The target is a bacterial flavin reductase like domain-containing protein.

Target sequence: MRSKKEDAGRTALPCAVTLLSAGTAEKRDAMTATAMFVSEDPPLVVVSVGKNTFSHELIEKTGEFVLNVAATGQIKLAKALGATHGAKINKFEQFNVEGQEAESVAAPLIKGSFSHIECKVITSFPVSHYVVYLAAVSASRIDEKKVPLAWHAMKYFPLEKEVK

Starting binder sequence: SERQEQLRQEIAALLAEVEALAAKLADSKKVRKRARKHYRFVRENLERMEASAGDPDKFETYAQILITDAGNQIPYLKEALELLKAGKLN

Predicted starting complex, target first:
């Protein structure tokens, strides 16, 4: 059994695999992120973004981003984005990511995802090497034909069977 | 309330500045497209803010959404205007 220090509690918290996209059609980035809804009305989310990322620079400039909940078909993309966290490369070209114009923000959607949550930053605050963004949801959609991808303890799972 | 009226006044002033800047950039297809997305967001959140007048915490939060969004649009539009003056905006 690993000690609490080595685990840091991270493996105890399963989550949806979320891909954050930021920037514009011309200058854009994507990265893995974890997010949480913190209010229904107004609809608000929080997300933590490393200060040493291209996405951080883009969000600071635009005040906008998209949360793309990955579908099971995007597991290779999720792994690639996690492995290049902090790299300043054109990840859309490098990983053949198909972007799509968003409804309410300049940041691109990642096509093929389970869902899209378009976000406009209200405020932010630093926490260690990260910035926590509080953002309003400006548009959202779900592709109900897709199965969301989940993560736990370095492993990936489909979220497909309702418990009755 | 007096606080809610102060927020309405601040929002109105910021939106008037956004509109004035956007009007100077009306020939840019890129700026017009962004302005349409912004206008819809503003309309929806203004309606929700006013519907929340009986709930001061919700009203304040919707007001902050509007104030912050307008505050982000203004520097974008000012930068676009500088590009237009330099002949670098399409």
């Amino acid at each position: 059994m690993r000690s609490k220090k080595e685990d840091a509690g991270r493996t105890a918290l399963p989550c949806a695999v979320t891909l954050l996209s930021a920037g514009t059609a011309e200058k854009r980035d994507a990265m893995t992120a974890t997010a949480m809804f913190v209010s229904e009305d107004p609809p608000l989310v929080v997300v933590s973004v490393g200060k040493n990322t291209f996405s951080h620079e883009l969000i600071e400039k635009t005040g906008e981003f998209v949360l793309n909940v990955a579908a099971t078909g995007q597991i290779k993309l999720a792994k690639a984005l996690g492995a290049t966290h902090g790299a300043k490369i054109n990840k859309f070209e490098q990983f053949n990511v198909e972007g799509q114009e968003a409804e309410s923000v300049a940041a691109p959607l990642i096509k093929g995802s389970f869902s899209h949550i378009e976000c406009k930053v209200i405020t932010s605050f630093p926490v260690s090497h990260y910035v926590v963004y509080l953002a309003a949801v400006s548009a959202s959609r779900i592709d109900e034909k897709k199965v969301p991808l989940a993560w736990h303890a370095m492993k990936y799972f489909p979220l497909e069977k309702e418990v009755k | 309330s007096e606080r809610q009226e102060q927020l309405r006044q601040e929002i109105a002033a910021l939106l008037a500045e956004v509109e004035a800047l956007a009007a100077k950039l009306a020939d840019s297809k890129k700026v017009r497209k962004r302005a349409r997305k912004h206008y819809r967001f503003v309309r929806e959140n203004l309606e929700r803010m006013e519907a929340s007048a009986g709930d001061p915490d919700k009203f304040e939060t919707y007001a902050q959404i509007l104030i912050t969004d307008a505050g982000n649009q203004i520097p974008y539009l000012k930068e676009a205007l500088e590009l237009l003056k330099a002949g670098k905006l399409n």

All structures and outcomes described here are computed predictions that have not been verified by experiment.

The first round makes the change Asp27Glu, and its predicted effect on binding is neutral. This binder loop residue has no steady contact with the target at either length, so the extra methylene has little to act on. The starting sequence remains the working design.

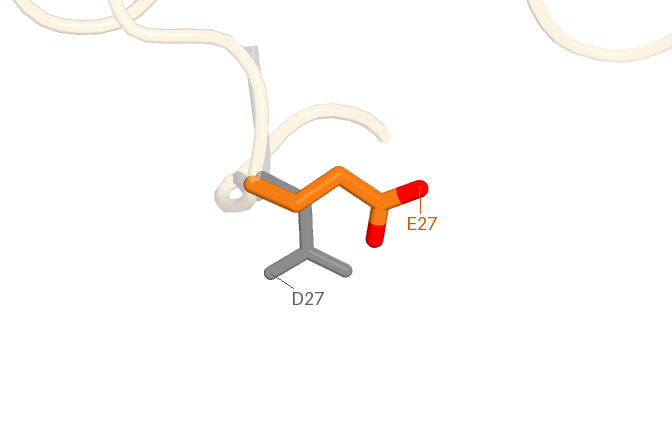
Asp27Glu, with the old side chain in gray and the new in orange; target residues, blue in the close-ups, are too distant to appear here. In every panel, a dashed line is a polar contact in that particular model; some don't hold up in repeat predictions, and the text doesn't count them.

Against the target, the Lys33Ala/Tyr62Trp variant is predicted to perform worse than the working design. Alanine gives up the packing and salt bridge between Lys33, on the binder's second helix, and target Glu101. On the third helix, tryptophan keeps Tyr62's contact with target Pro42 and adds Pro43, but loses the hydrogen bond to target Asp41. Either polar loss could be responsible, and neither change is kept.

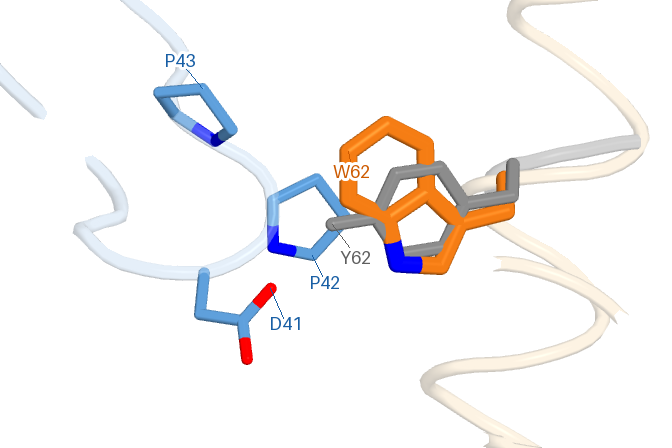
Tyr62Trp beside target Asp41, Pro42 and Pro43.

Computed binding strength for Gln6Glu/Lys37Ser/Lys78Leu seems level with the working design, which stays as it is. Binder positions 6 and 78 make no steady target contact. Lys37 forms a salt bridge with target Glu101, hydrogen-bonds to the backbone of Ala102 and Val105, and lies against Glu103 and Ser104. Serine offers only a hydrogen bond to the Ser104 backbone, but a new salt bridge from binder Arg34 to target Glu64 may compensate.

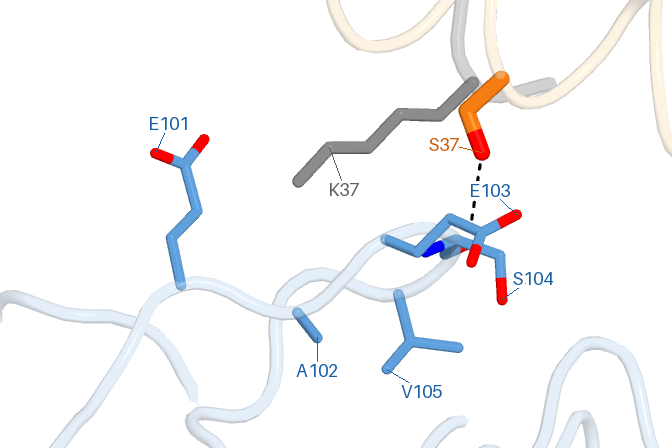
Lys37Ser with target residues Glu101 through Val105.

Thr61Asp/Asn72Leu is a large predicted loss for binding and is discarded. On the binder's third helix, Thr61 rests against target Pro42, while Asn72 only grazes target Gly63 and Val121. The variant has no reliably modelled placement on the target. A carboxylate at 61 may be poorly suited to a nonpolar contact next to target Asp41, although the two changes cannot be separated.

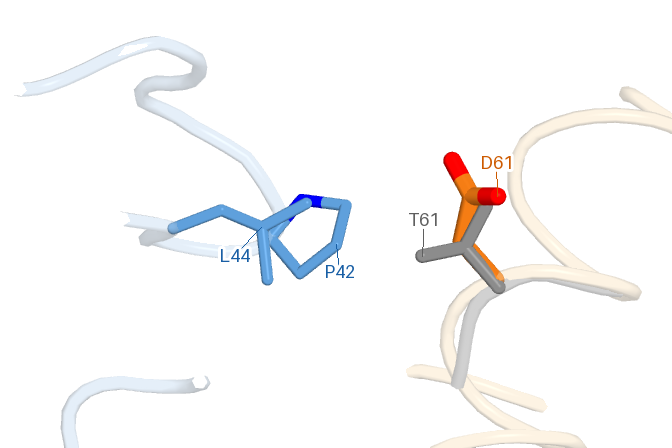
Thr61Asp near target Pro42 and Leu44.

If Arg40Tyr/Phe41Trp/Tyr62Trp is tested, it should come out far behind the working design. Binder Arg40 brushes target Glu103, binder Phe41 lies against target Lys120 and Ser138, and Tyr62 hydrogen-bonds to target Asp41. With the new aromatic side chains, no dependable binding arrangement emerges, so the cause is uncertain. This set shares Tyr62Trp with an earlier setback and is likewise dropped.

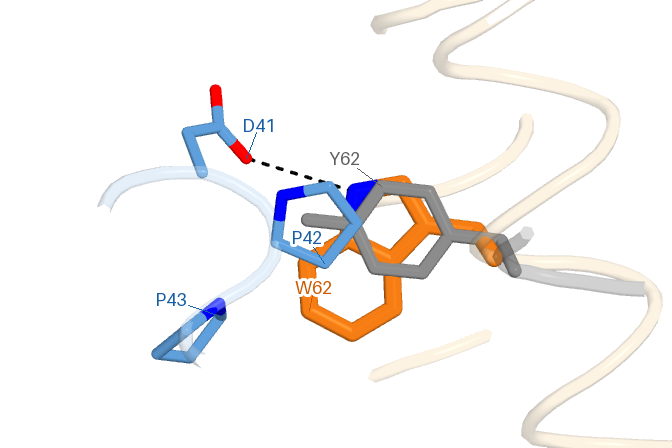
Tyr62Trp and the target segment Asp41, Pro42 and Pro43.

For the binder carrying Asn45Thr/Gln73Glu, the modelled association with the target is favored over that of the working design. Binder position 45 has no steady contact before or after, and position 73 loses a faint one with target Glu64. Binder Lys37 also loses its hydrogen bond to the target's Val105 backbone. The contacts do not explain the gain. Both changes enter the working design.

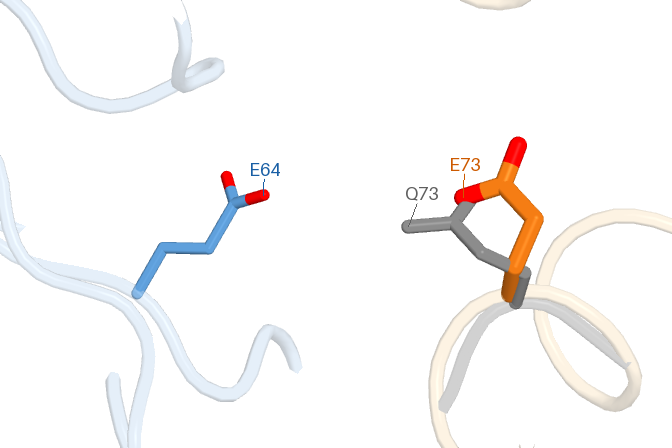
Gln73Glu in relation to target Glu64.

The predicted effect of Asp69Glu on binding is neutral. Glutamate preserves the salt bridge from the binder's third helix to target Lys120 and adds packing against that lysine. The site appears to accept either length of acidic side chain, and aspartate stays.

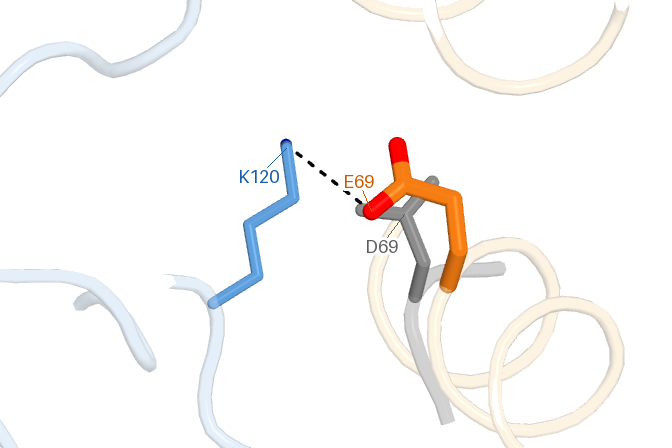
Asp69Glu next to target Lys120.

Against the target, Arg40Gln/Arg48Gln/Thr68Glu is expected to fare worse than the working design and is set aside. The glutamines lose the arginines' light contacts with target Glu103 and Pro43. Glutamate at binder position 68 still touches target Ile122 but lacks threonine's hydrogen bond to its backbone. A charge beside that hydrophobic side chain may be costly, as may making the binder more negative near an acid-rich surface.

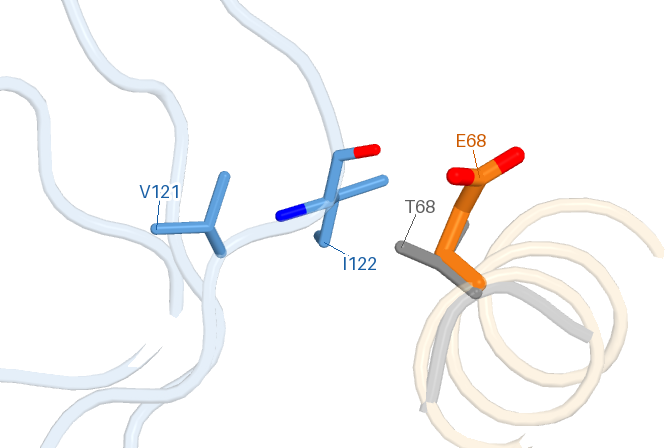
Thr68Glu alongside target Val121 and Ile122.

Modelled binding strength for Lys30His/Asp69Gln seems lower than for the working design, so the pair is rejected. Binder residue 30 only skims target Glu26 in either form. Glutamine at 69 lies against target Lys120 without the salt bridge, although binder Lys37 regains its hydrogen bond to target Val105. Since the similarly sized glutamate was tolerated, the missing charge is the likelier cause, but His30 may contribute.

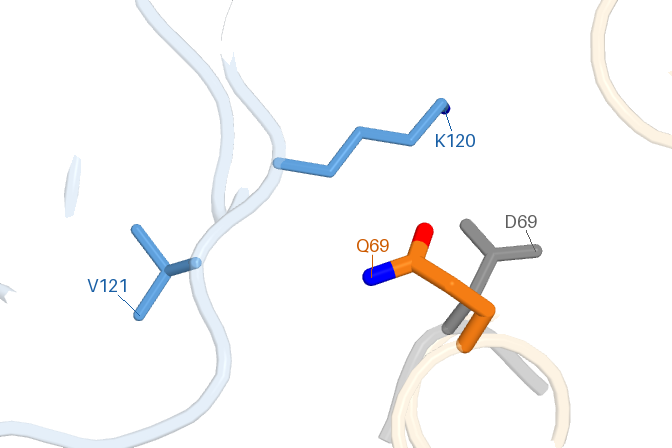
Asp69Gln with target Lys120 and Val121.

Arg48Lys is predicted to be binding-neutral, and arginine is retained. This second-helix position keeps its charge and loses only a marginal contact with target Pro43. Elsewhere, binder Lys30 pairs with target Glu26, Asp69 approaches the like-charged target Glu64, and Ile65 leaves target Pro42, with no evident net effect.

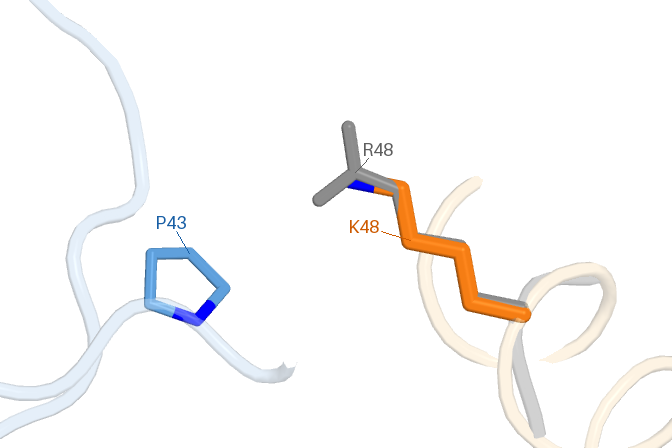
Arg48Lys near target Pro43.

If tested, Arg34His/Phe41Leu should fall far behind the working design, and it goes no further. Histidine loses Arg34's slight contacts with target Glu64 and Ala106. Leucine meets the same target residues as binder Phe41, Lys120 and Ser138, so the contacts alone hardly account for so large a drop. A broad aromatic face may cover the lysine's hydrocarbon stem better, or Arg34's charge may matter more than its contacts suggest.

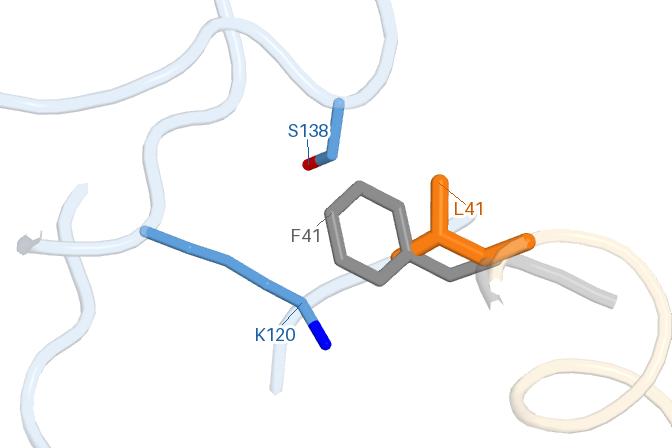
Phe41Leu against target Lys120 and Ser138.

With Ile65Met/Glu79Met, the computed association is disfavored relative to the working design, and neither change is adopted. Both lie on the binder's third helix. Methionine at 65 keeps isoleucine's contacts with target Ile122 and Ala136 but not Pro42, while methionine at 79 abolishes a salt bridge with target Lys61. The Pro42 contact also vanished harmlessly with Arg48Lys, so the lost ion pair or methionine's greater flexibility is a more plausible cause.

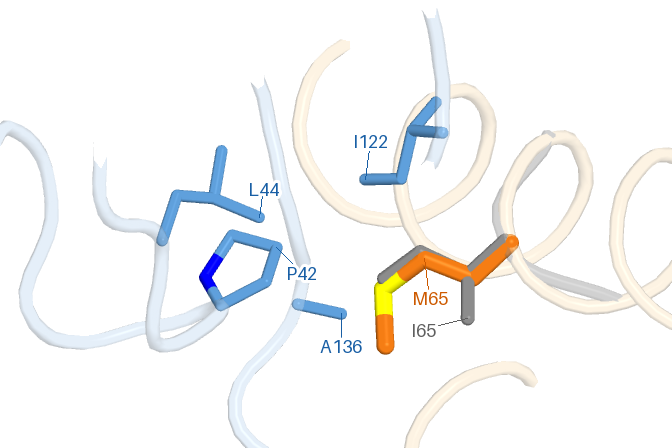
Ile65Met among target Pro42, Leu44, Ile122 and Ala136.

The expected effect of Lys37Gly/Phe41Trp on binding is neutral, leaving the working design unaltered. Glycine surrenders the salt bridge to target Glu101 and the hydrogen bond to Ala102, and only brushes Glu103 and Ser104. Tryptophan keeps the packing on target Lys120 and Ser138 and adds a hydrogen bond to the Val137 backbone. Binder Lys30 and Arg34 gain salt bridges to target Glu26 and Glu64, and Arg34 settles against Ala106. These gains may offset the losses, and Trp41 can evidently be accommodated in this setting.

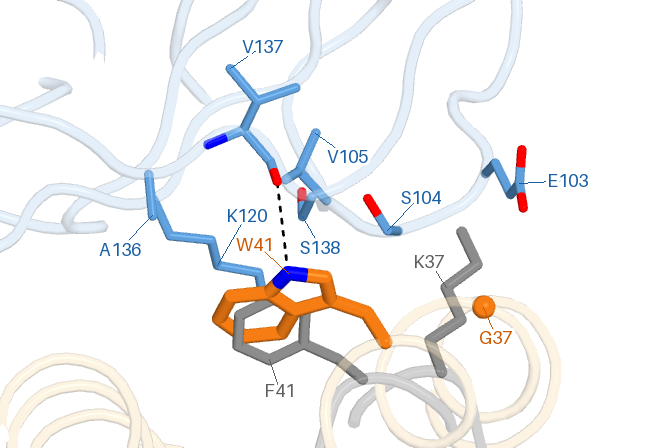
Lys37Gly/Phe41Trp with target Glu103 through Val105, Lys120, and Ala136 through Ser138.

Against the target, the Asn72Phe variant is predicted to outperform the working design. Where asparagine barely reached target Gly63 and Val121, the ring lies against Lys61, Thr62 and Gly63 at the end of a target helix. Glycine, having no side chain, plausibly leaves room for a flat ring to bury surface. The gain comes even though binder Asp69 nears target Glu64 and Ile65 slips off target Pro42. Phe72 joins the working design.

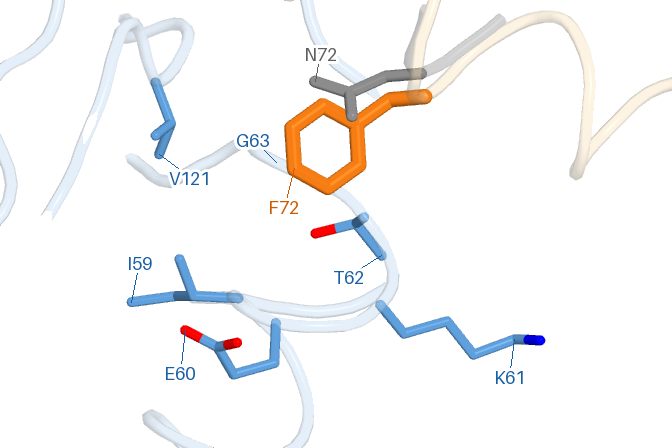
Asn72Phe beside target Ile59 through Gly63 and Val121.

Predicted binding strength for Arg34Asp/Phe41Glu/Phe72Trp is far lower than for the working design, and all three changes are abandoned. The variant cannot be placed on the target with confidence. It reverses the charge at binder position 34, near target Ala106, swaps the ring covering target Lys120 and Ser138 for a carboxylate, and enlarges the ring beside target Gly63. Repulsion, lost packing and crowding are all possible causes.

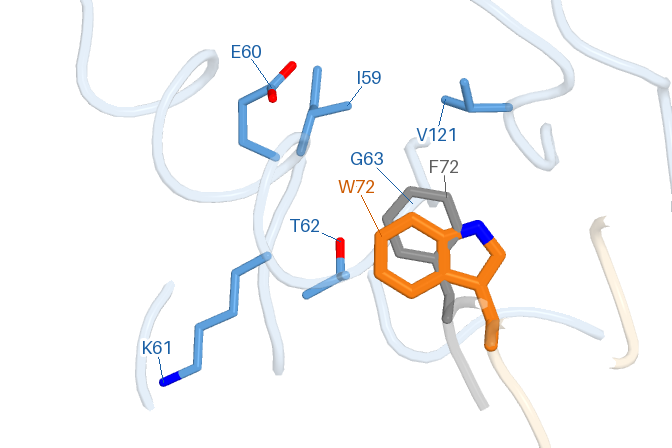
Phe72Trp with target Ile59 through Gly63 and Val121.

Thr61Glu/Ile65Met is a large loss for modelled binding and is not carried forward. Glutamate still touches target Pro42, methionine reaches target Pro42 as well as Ile122 and Ala136, and binder Lys37 gains contact with target Ser104. More contact need not mean better chemistry. Both variants with an acid at binder position 61 fare very poorly, suggesting a penalty for negative charge there, though neither isolates it and Met65 also featured in another setback.

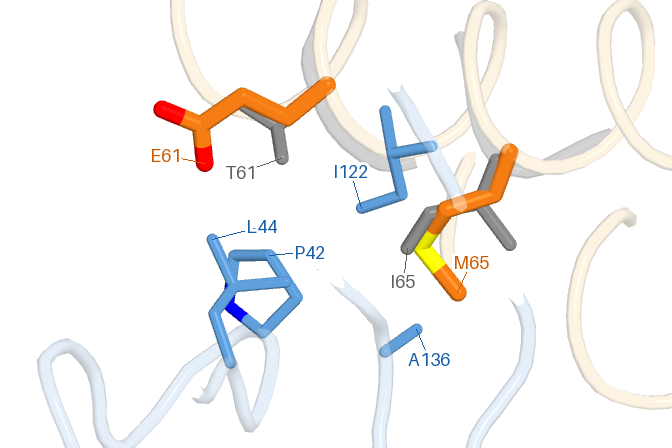
Thr61Glu/Ile65Met facing target Pro42, Leu44, Ile122 and Ala136.

If Ala26Gln/Glu44Gln/Thr68Ala is tested, it should come out ahead of the working design. Binder positions 26 and 44 have no steady target contact in either form. Alanine at 68 keeps the packing on target Ile122 and gives up the backbone hydrogen bond, which therefore seems dispensable and an unlikely explanation for the setback involving Thr68Glu. A small nonpolar group may suit this spot, and removing Glu44's charge may help at a distance, but the contributions cannot be separated. All three changes are kept.

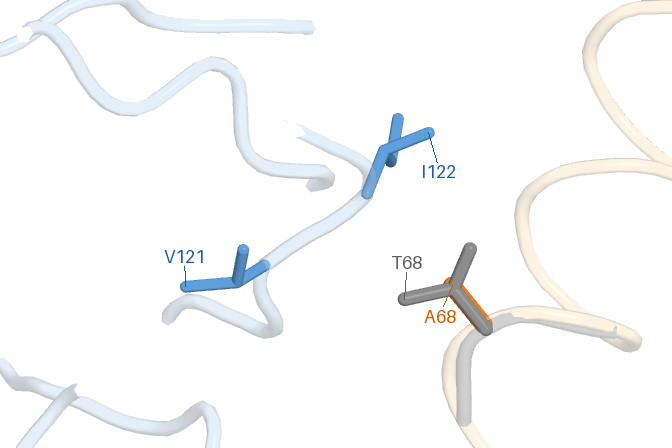
Thr68Ala beside target Val121 and Ile122.

The resulting design is the best overall, carrying Ala26Gln/Glu44Gln/Asn45Thr/Thr68Ala/Asn72Phe/Gln73Glu. Its interface is confidently modelled, and its predicted binding is far better than that of the starting binder.

Final binder sequence: SERQEQLRQEIAALLAEVEALAAKLQDSKKVRKRARKHYRFVRQTLERMEASAGDPDKFETYAQILIADAGFEIPYLKEALELLKAGKLN

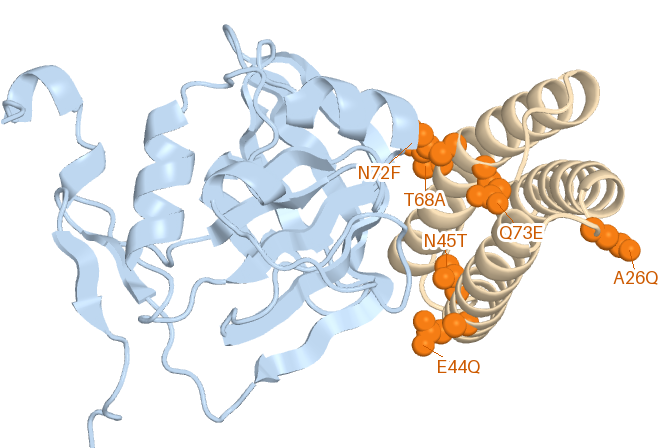
The final complex, with the target in pale blue, the binder in pale orange, and side chains that differ from the start as orange spheres.

For this target, the predictions favor a binder whose third helix lays uncharged side chains along the interface: Thr61 against target Pro42 and Leu44, Ile65 against Ile122 and Ala136, and a small Ala68 against Ile122. Phenylalanine at 72, covering target Lys61 through Gly63 and Val121, is the only improvement traced to a single change. On the second helix, an aromatic residue at 41 appears to suit target Lys120 and Ser138.

Around this core, the favored designs hydrogen-bond to target Asp41 through Tyr62, pair Asp or Glu at 69 with target Lys120, and pair Glu79 with target Lys61. Binder lysines 30 and 58 meet target Glu26 and Asp41, respectively, while lysines 33 and 37 meet Glu101, although Lys37 appears replaceable. On the evidence of combined changes, the predictions argue against acids at binder positions 41, 61 and 68, tryptophan at 62, methionine at 65, and removal of the charges at 33, 34, 40, 69 or 79.